Minibinder design against a Strongyloides Nudix hydrolase domain-containing protein

The target is a Nudix hydrolase domain-containing protein from Strongyloides, possibly a single domain of it: TIPPHQPTNNSERMRDKYGYRLRAAGIVTLPTNNPANPNILLVSSIKNPSNFVLPGGGIEKEEDAKEAALREVKEEAGVICEILWSIGEFKDDVKLQRTFLYMLKPIKILEEWDDRCRGRTRSWIPLNEALDKIKPRQRIMIKAYIDHVMHSPSK

The starting minibinder has this sequence: MAERRLTRAEAQQLISVARRYLRLRDRDASDEEIEEALREVDRVLDELFPSGDSGYVWVNPPSSRRRR

All structures and effects on binding are computed predictions, presumably sensible estimates but not measurements.

The first trial, L38F, enlarges a leucine in the binder's second helix that rests against target Met150 and His151. The mutation is predicted to be severely damaging, and the starting design remains the parent sequence. The variant cannot be placed reliably on the target, so there are no new contacts to interpret. The rigid aromatic ring may be too bulky for the space leucine fills.

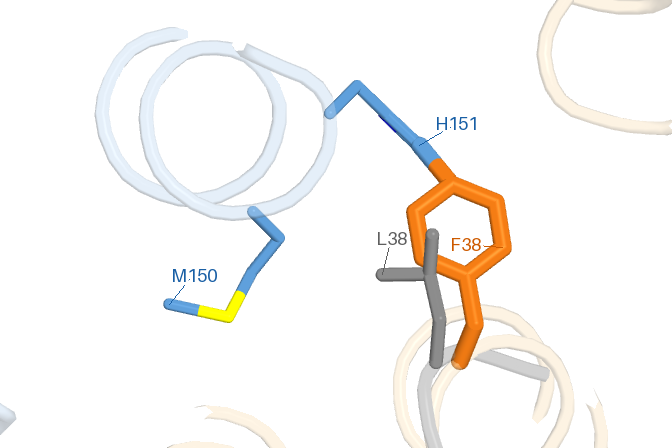
L38F is shown with the old side chain in gray, the new one in orange, and target Met150 and His151 in blue. Only one of the repeated predictions is pictured each time, with dashes for its possible hydrogen bonds; the text goes by what most predictions agree on, which may be fewer bonds.

V59H changes a binder loop valine that forms a backbone-to-backbone hydrogen bond with target Glu89 and lies against both Glu89 and Phe90. Predicted affinity is far lower, and valine stays. No dependable binding arrangement emerges. Possibly the polar imidazole is a poor substitute for a nonpolar side chain along this target strand.

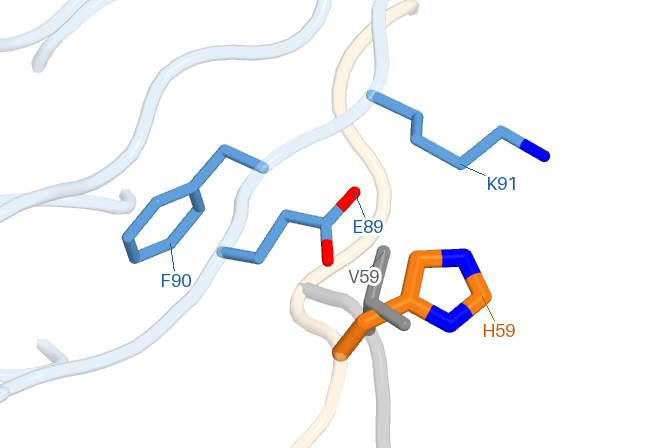
V59H is shown beside target Glu89, Phe90 and Lys91.

R25M removes the charge from an arginine in the binder's first helix, which hydrogen-bonds to the backbone of target Ser152 and touches Ser154. The variant is a much poorer predicted binder and is dropped. The binder shifts, bringing its Met25 to target Arg13 and Arg15, while its N-terminal loop loses contacts with target Asp132, Pro136 and Arg139. Methionine's side chain cannot donate the original hydrogen bond, which may help hold the helix in place.

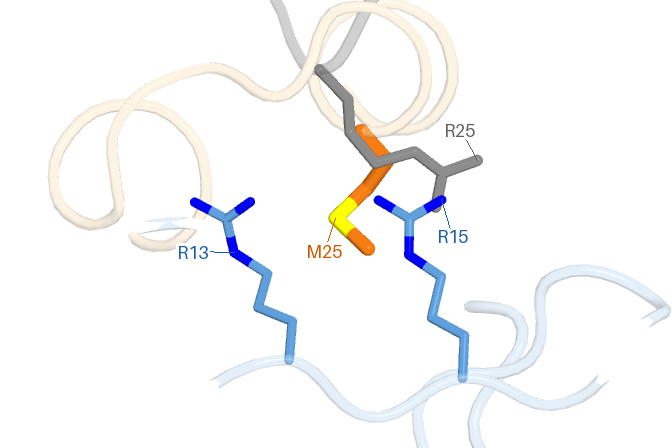
R25M is shown near target Arg13 and Arg15, with the old binder overlaid on the new pose.

L6M puts a longer, unbranched side chain in the binder's N-terminal loop, where leucine contacts target Leu131. It is predicted to be advantageous, and this variant becomes the parent sequence. Met6 still meets target Leu131, and elsewhere binder Arg65 gains contact with target His151. Flexible methionine may fit the hydrophobic surface more comfortably, although the unchanged local partner leaves the gain largely unexplained.

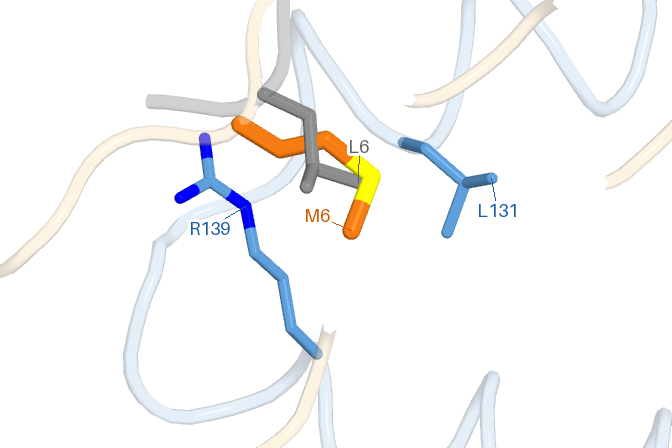
L6M is shown with target Leu131 and Arg139.

W58Y alters a binder loop tryptophan that nestles among target Phe90, Ile140, Ala144 and Asp147. The result is expected to be a much weaker binder than the Met6 parent sequence, so tryptophan is retained. The binder docks differently, with Tyr58 hydrogen-bonding to target His148 and the backbone of Ile87. It still touches target Phe90 and Ala144 but leaves Ile140 and Asp147. The new polar bonds apparently cannot replace the broad indole spanning the target's strand and helix.

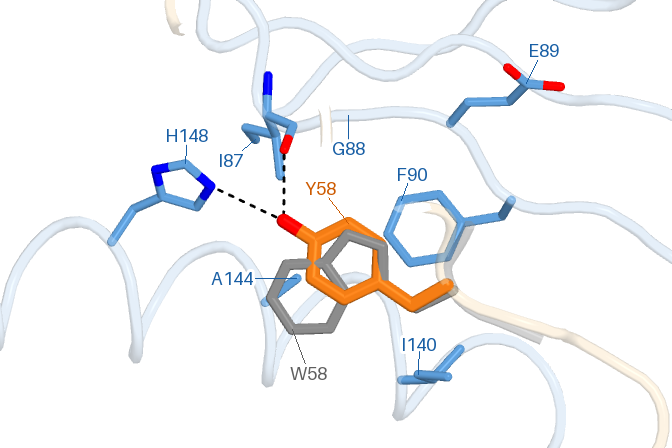
W58Y is shown among target residues including Ile87, Phe90, Ile140, Ala144 and His148.

V59M returns to the binder valine paired with the backbone of target Glu89, which in this parent sequence touches target Glu89, Phe90 and Lys91. The mutation is predicted to be tolerated, with no clear gain, and is not adopted. Met59 preserves the backbone bond and the contacts with target Glu89 and Lys91, but gives up Phe90. Set beside the histidine trial, this suggests that a nonpolar chain matters more here than valine's exact shape.

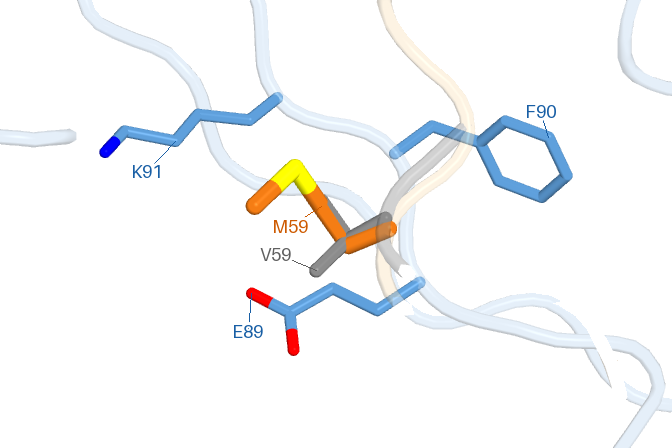
V59M is shown alongside target Glu89, Phe90 and Lys91.

M6F introduces an aromatic ring where the binder's methionine leans on target Leu131. Predicted affinity is higher, and Phe6 is carried forward in the new parent sequence. It keeps target Leu131, reaches Asp132 and Arg139 as well, and hydrogen-bonds through its own backbone to Asp132. Farther away, binder Ser54 gains a hydrogen bond to the backbone of target Arg137. The ring probably covers more of this helical surface and seats the loop more firmly.

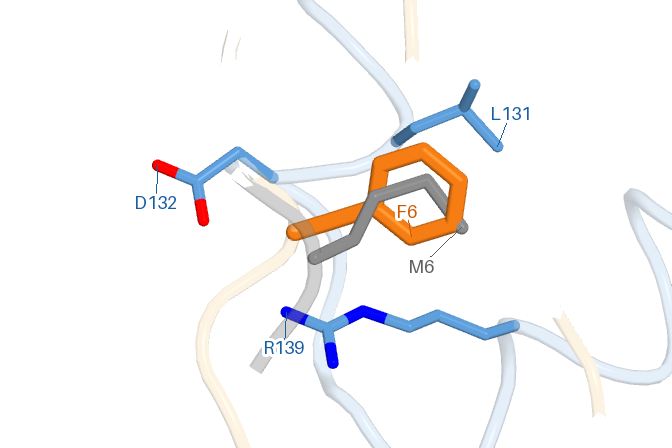
M6F is shown with target Leu131, Asp132 and Arg139.

D42M replaces an aspartate in the binder's second helix that hydrogen-bonds to target His151 but also sits near the negative charge of target Asp147. It is predicted to destabilize the complex greatly and is set aside. Met42 touches both target residues without the hydrogen bond, and contacts from binder Glu3, Arg19 and Leu45 are lost. The bond to histidine seems to be worth more than relief from charge repulsion.

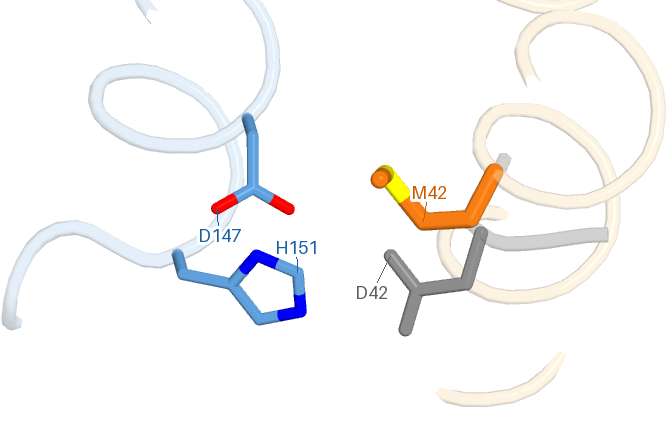
D42M is shown next to target Asp147 and His151.

F49I shrinks a binder loop phenylalanine that lies against target Leu131, Arg139 and Lys143. Predicted affinity is essentially unchanged, and the parent sequence keeps phenylalanine. Ile49 no longer reaches target Leu131, but retains the other partners and forms a hydrogen bond from its backbone to Lys143. Binder Leu14, Val41 and Ser54 also lose interactions. The new bond may offset these losses, or a smaller hydrophobic group may simply suffice.

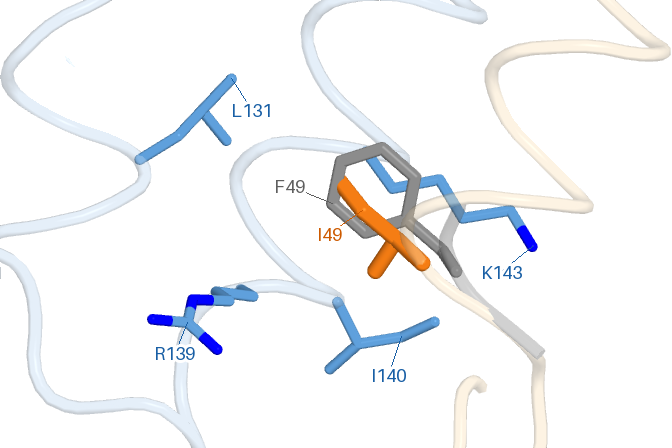
F49I is shown among target Leu131, Arg139, Ile140 and Lys143.

Y21F removes the hydroxyl from a tyrosine in the binder's first helix that rests on target Met150 and hydrogen-bonds to its backbone. This is predicted to be tolerated but brings no advantage, so tyrosine stays. Phe21 keeps the ring contact without the bond, suggesting that the hydroxyl adds little. Its bond may barely repay the cost of shedding water.

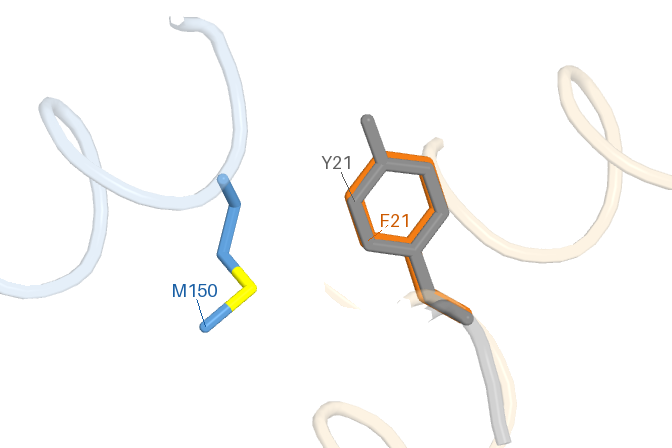
Y21F is shown against target Met150.

R25I places a short, branched hydrophobic residue where the binder's arginine reaches target Ser154 and the backbone of Ser152. The variant is expected to be a far weaker binder and is discarded. Its position on the target is too uncertain to describe. Like methionine, isoleucine lacks both the charge and the hydrogen-bond donors of arginine, a plausible shared cause.

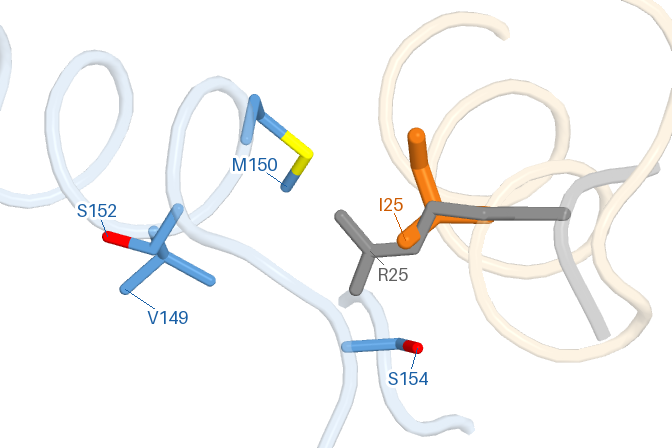
R25I is overlaid on the earlier design's pose, near target Val149, Met150, Ser152 and Ser154.

E3L exchanges a glutamate in the binder's N-terminal loop, in contact with target Pro136, for leucine. The mutation is predicted to be highly damaging and is not kept. Leu3 finds no consistent partner. The binder moves toward target Lys95 and Leu96, and its Arg4 and Phe6 lose interactions. Glutamate might help orient the loop near the target's basic residues, but its proline contact alone does not explain so large an effect.

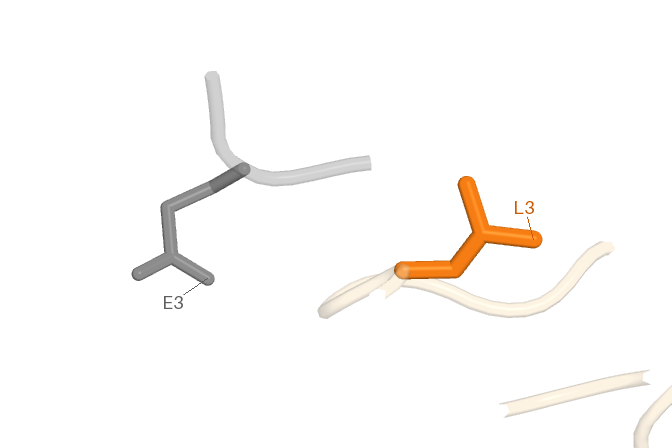
E3L is shown with the old binder overlaid on the new pose and no target residue close enough to draw.

L38D brings a negative charge to the binder helix position where leucine meets target Met150 and His151. Predicted affinity is much lower, and leucine remains. In a displaced arrangement, Asp38 forms a salt bridge with target Lys95, while binder Glu3, Arg4 and Phe6 lose contacts. Burying a carboxylate beside methionine is probably costly. Together with L38F, this points to a need for both nonpolar character and a leucine-like size.

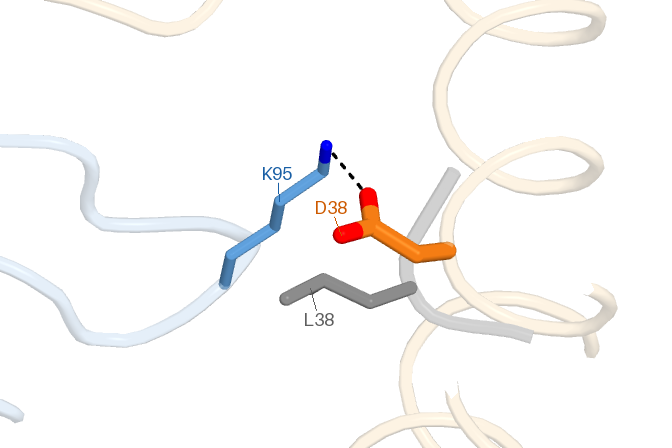
L38D is shown with target Lys95, the old binder being superimposed on the new pose.

D42T substitutes a small, neutral polar residue for the binder aspartate that bonds to target His151 close to Asp147. This variant is a far poorer predicted binder, leaving the parent sequence unchanged. Thr42 only grazes target His151, and binder Ser54 loses its hydrogen bond to target Arg137. Both replacements at position 42 remove the repulsion and the histidine bond together, which strengthens the inference that the bond matters more.

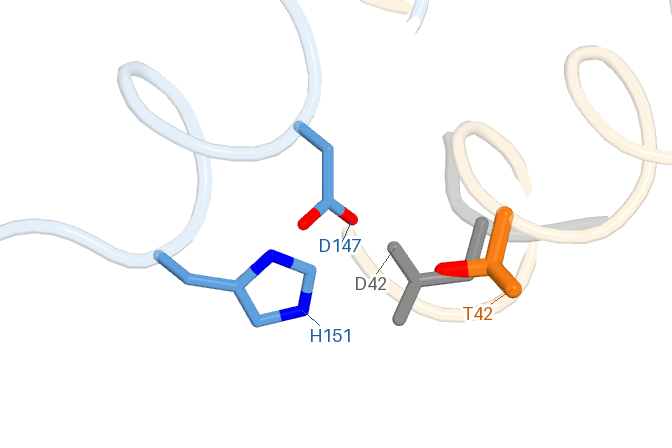
D42T is shown beside target Asp147 and His151.

R25Y puts an aromatic side chain with a hydroxyl in place of the binder arginine that engages target Ser152 and Ser154. It is predicted to destabilize the complex severely, and arginine is kept. No trustworthy placement of the binder results. Since tyrosine can donate a hydrogen bond, that ability alone appears insufficient. The methionine, isoleucine and tyrosine results all fit a need for arginine's reach, charge or bonding geometry.

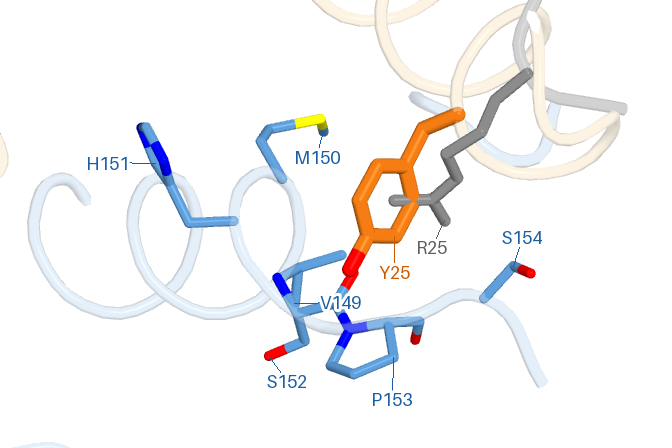
R25Y is overlaid on the earlier design's pose, alongside target residues Val149 through Ser154.

V57I lengthens a binder loop valine whose contact is a main-chain hydrogen bond with the backbone of target Lys91. Predicted affinity is far lower, and the mutation is dropped. Ile57 keeps that bond, but binder Ser54 loses its hydrogen bond to target Arg137, and binder Arg65 no longer lies against target Asp147. Extra bulk may disturb the loop, though these modest changes do not account well for the size of the loss.

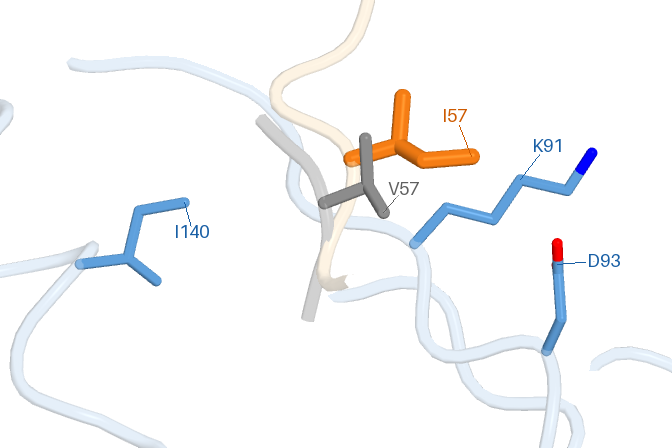
V57I is shown with target Lys91, Asp93 and Ile140.

A11P introduces proline into the binder's first helix, where alanine faces target Asn128. The variant is expected to be a weaker binder, so alanine stays. Pro11 still touches target Asn128, but binder Leu14 parts from target Ile146. Proline restricts the backbone and lacks an amide hydrogen, so it may distort the helix enough to loosen the next turn.

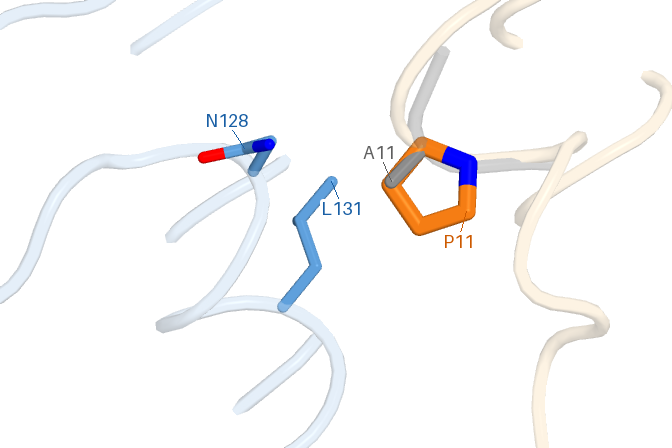
A11P is shown near target Asn128 and Leu131.

A11R swaps the same binder alanine, next to target Asn128, for a long, charged residue. The mutation is predicted to be very damaging and is not carried forward. Arg11 hydrogen-bonds to the backbone of target Asn128 and spreads onto Leu131 and Asp132. Meanwhile, binder Phe6 loses its hold on target Asp132, and binder Leu14 leaves target Ile146. Arginine probably competes for the surface Phe6 uses, so its added contacts displace more useful ones.

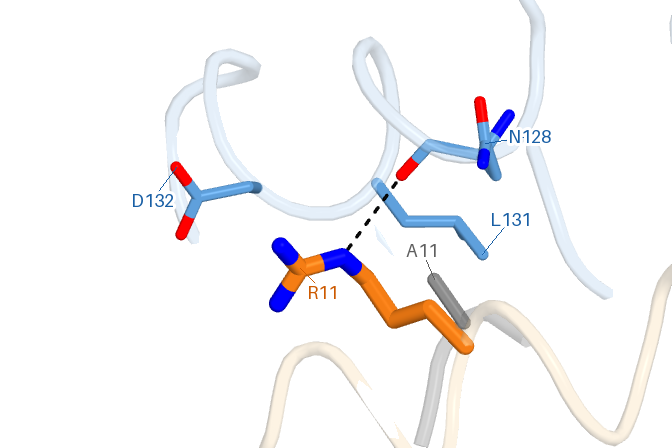
A11R is shown with target Asn128, Leu131 and Asp132.

The best design overall comes from the M6F trial and has this sequence: MAERRFTRAEAQQLISVARRYLRLRDRDASDEEIEEALREVDRVLDELFPSGDSGYVWVNPPSSRRRR

It differs from the start only by L6F, reached through methionine. It is a far better predicted binder than the starting design, and its interface is modelled with confidence.

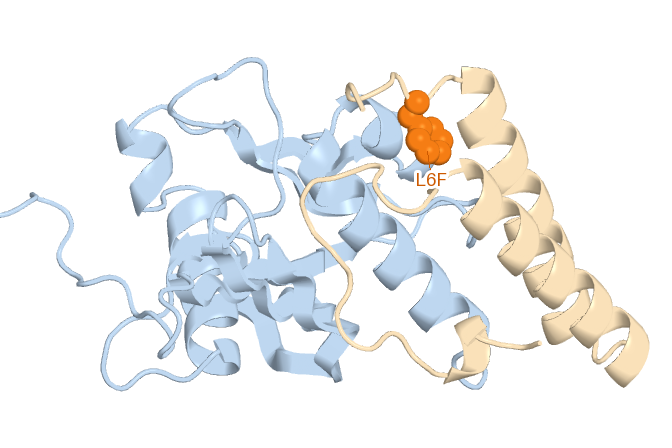
The whole final complex is shown with the target in pale blue, the binder in pale orange and the L6F side chain as orange spheres.

For this target, the predictions favor well-fitted hydrophobic side chains supported by particular polar ones. At binder position 6, against target Leu131, Asp132 and Arg139, phenylalanine is preferred to methionine, and methionine to leucine. Nearby position 11 favors a small, helix-compatible alanine. Toward the target's C-terminus, the favored binder residues are Leu38 on Met150 and His151, Asp42 bonded to His151, and Arg25 reaching the Ser152 backbone. Along the target strand, the predictions favor backbone pairing by binder residues 57 and 59, with valine at 57, the large ring of Trp58, and valine or methionine at 59. Binder Tyr56 also makes extensive modelled contacts there, but its contribution is untested.

There is predicted latitude at binder positions 21 and 49, which accept phenylalanine and isoleucine respectively, without gain. The predictions argue against proline or bulk at 11, an aromatic or acidic residue at 38, isoleucine at 57, a smaller ring at 58 and histidine at 59. They also disfavor hydrophobic replacements for binder Glu3, Arg25 and Asp42, even though that aspartate sits beside a like charge on the target.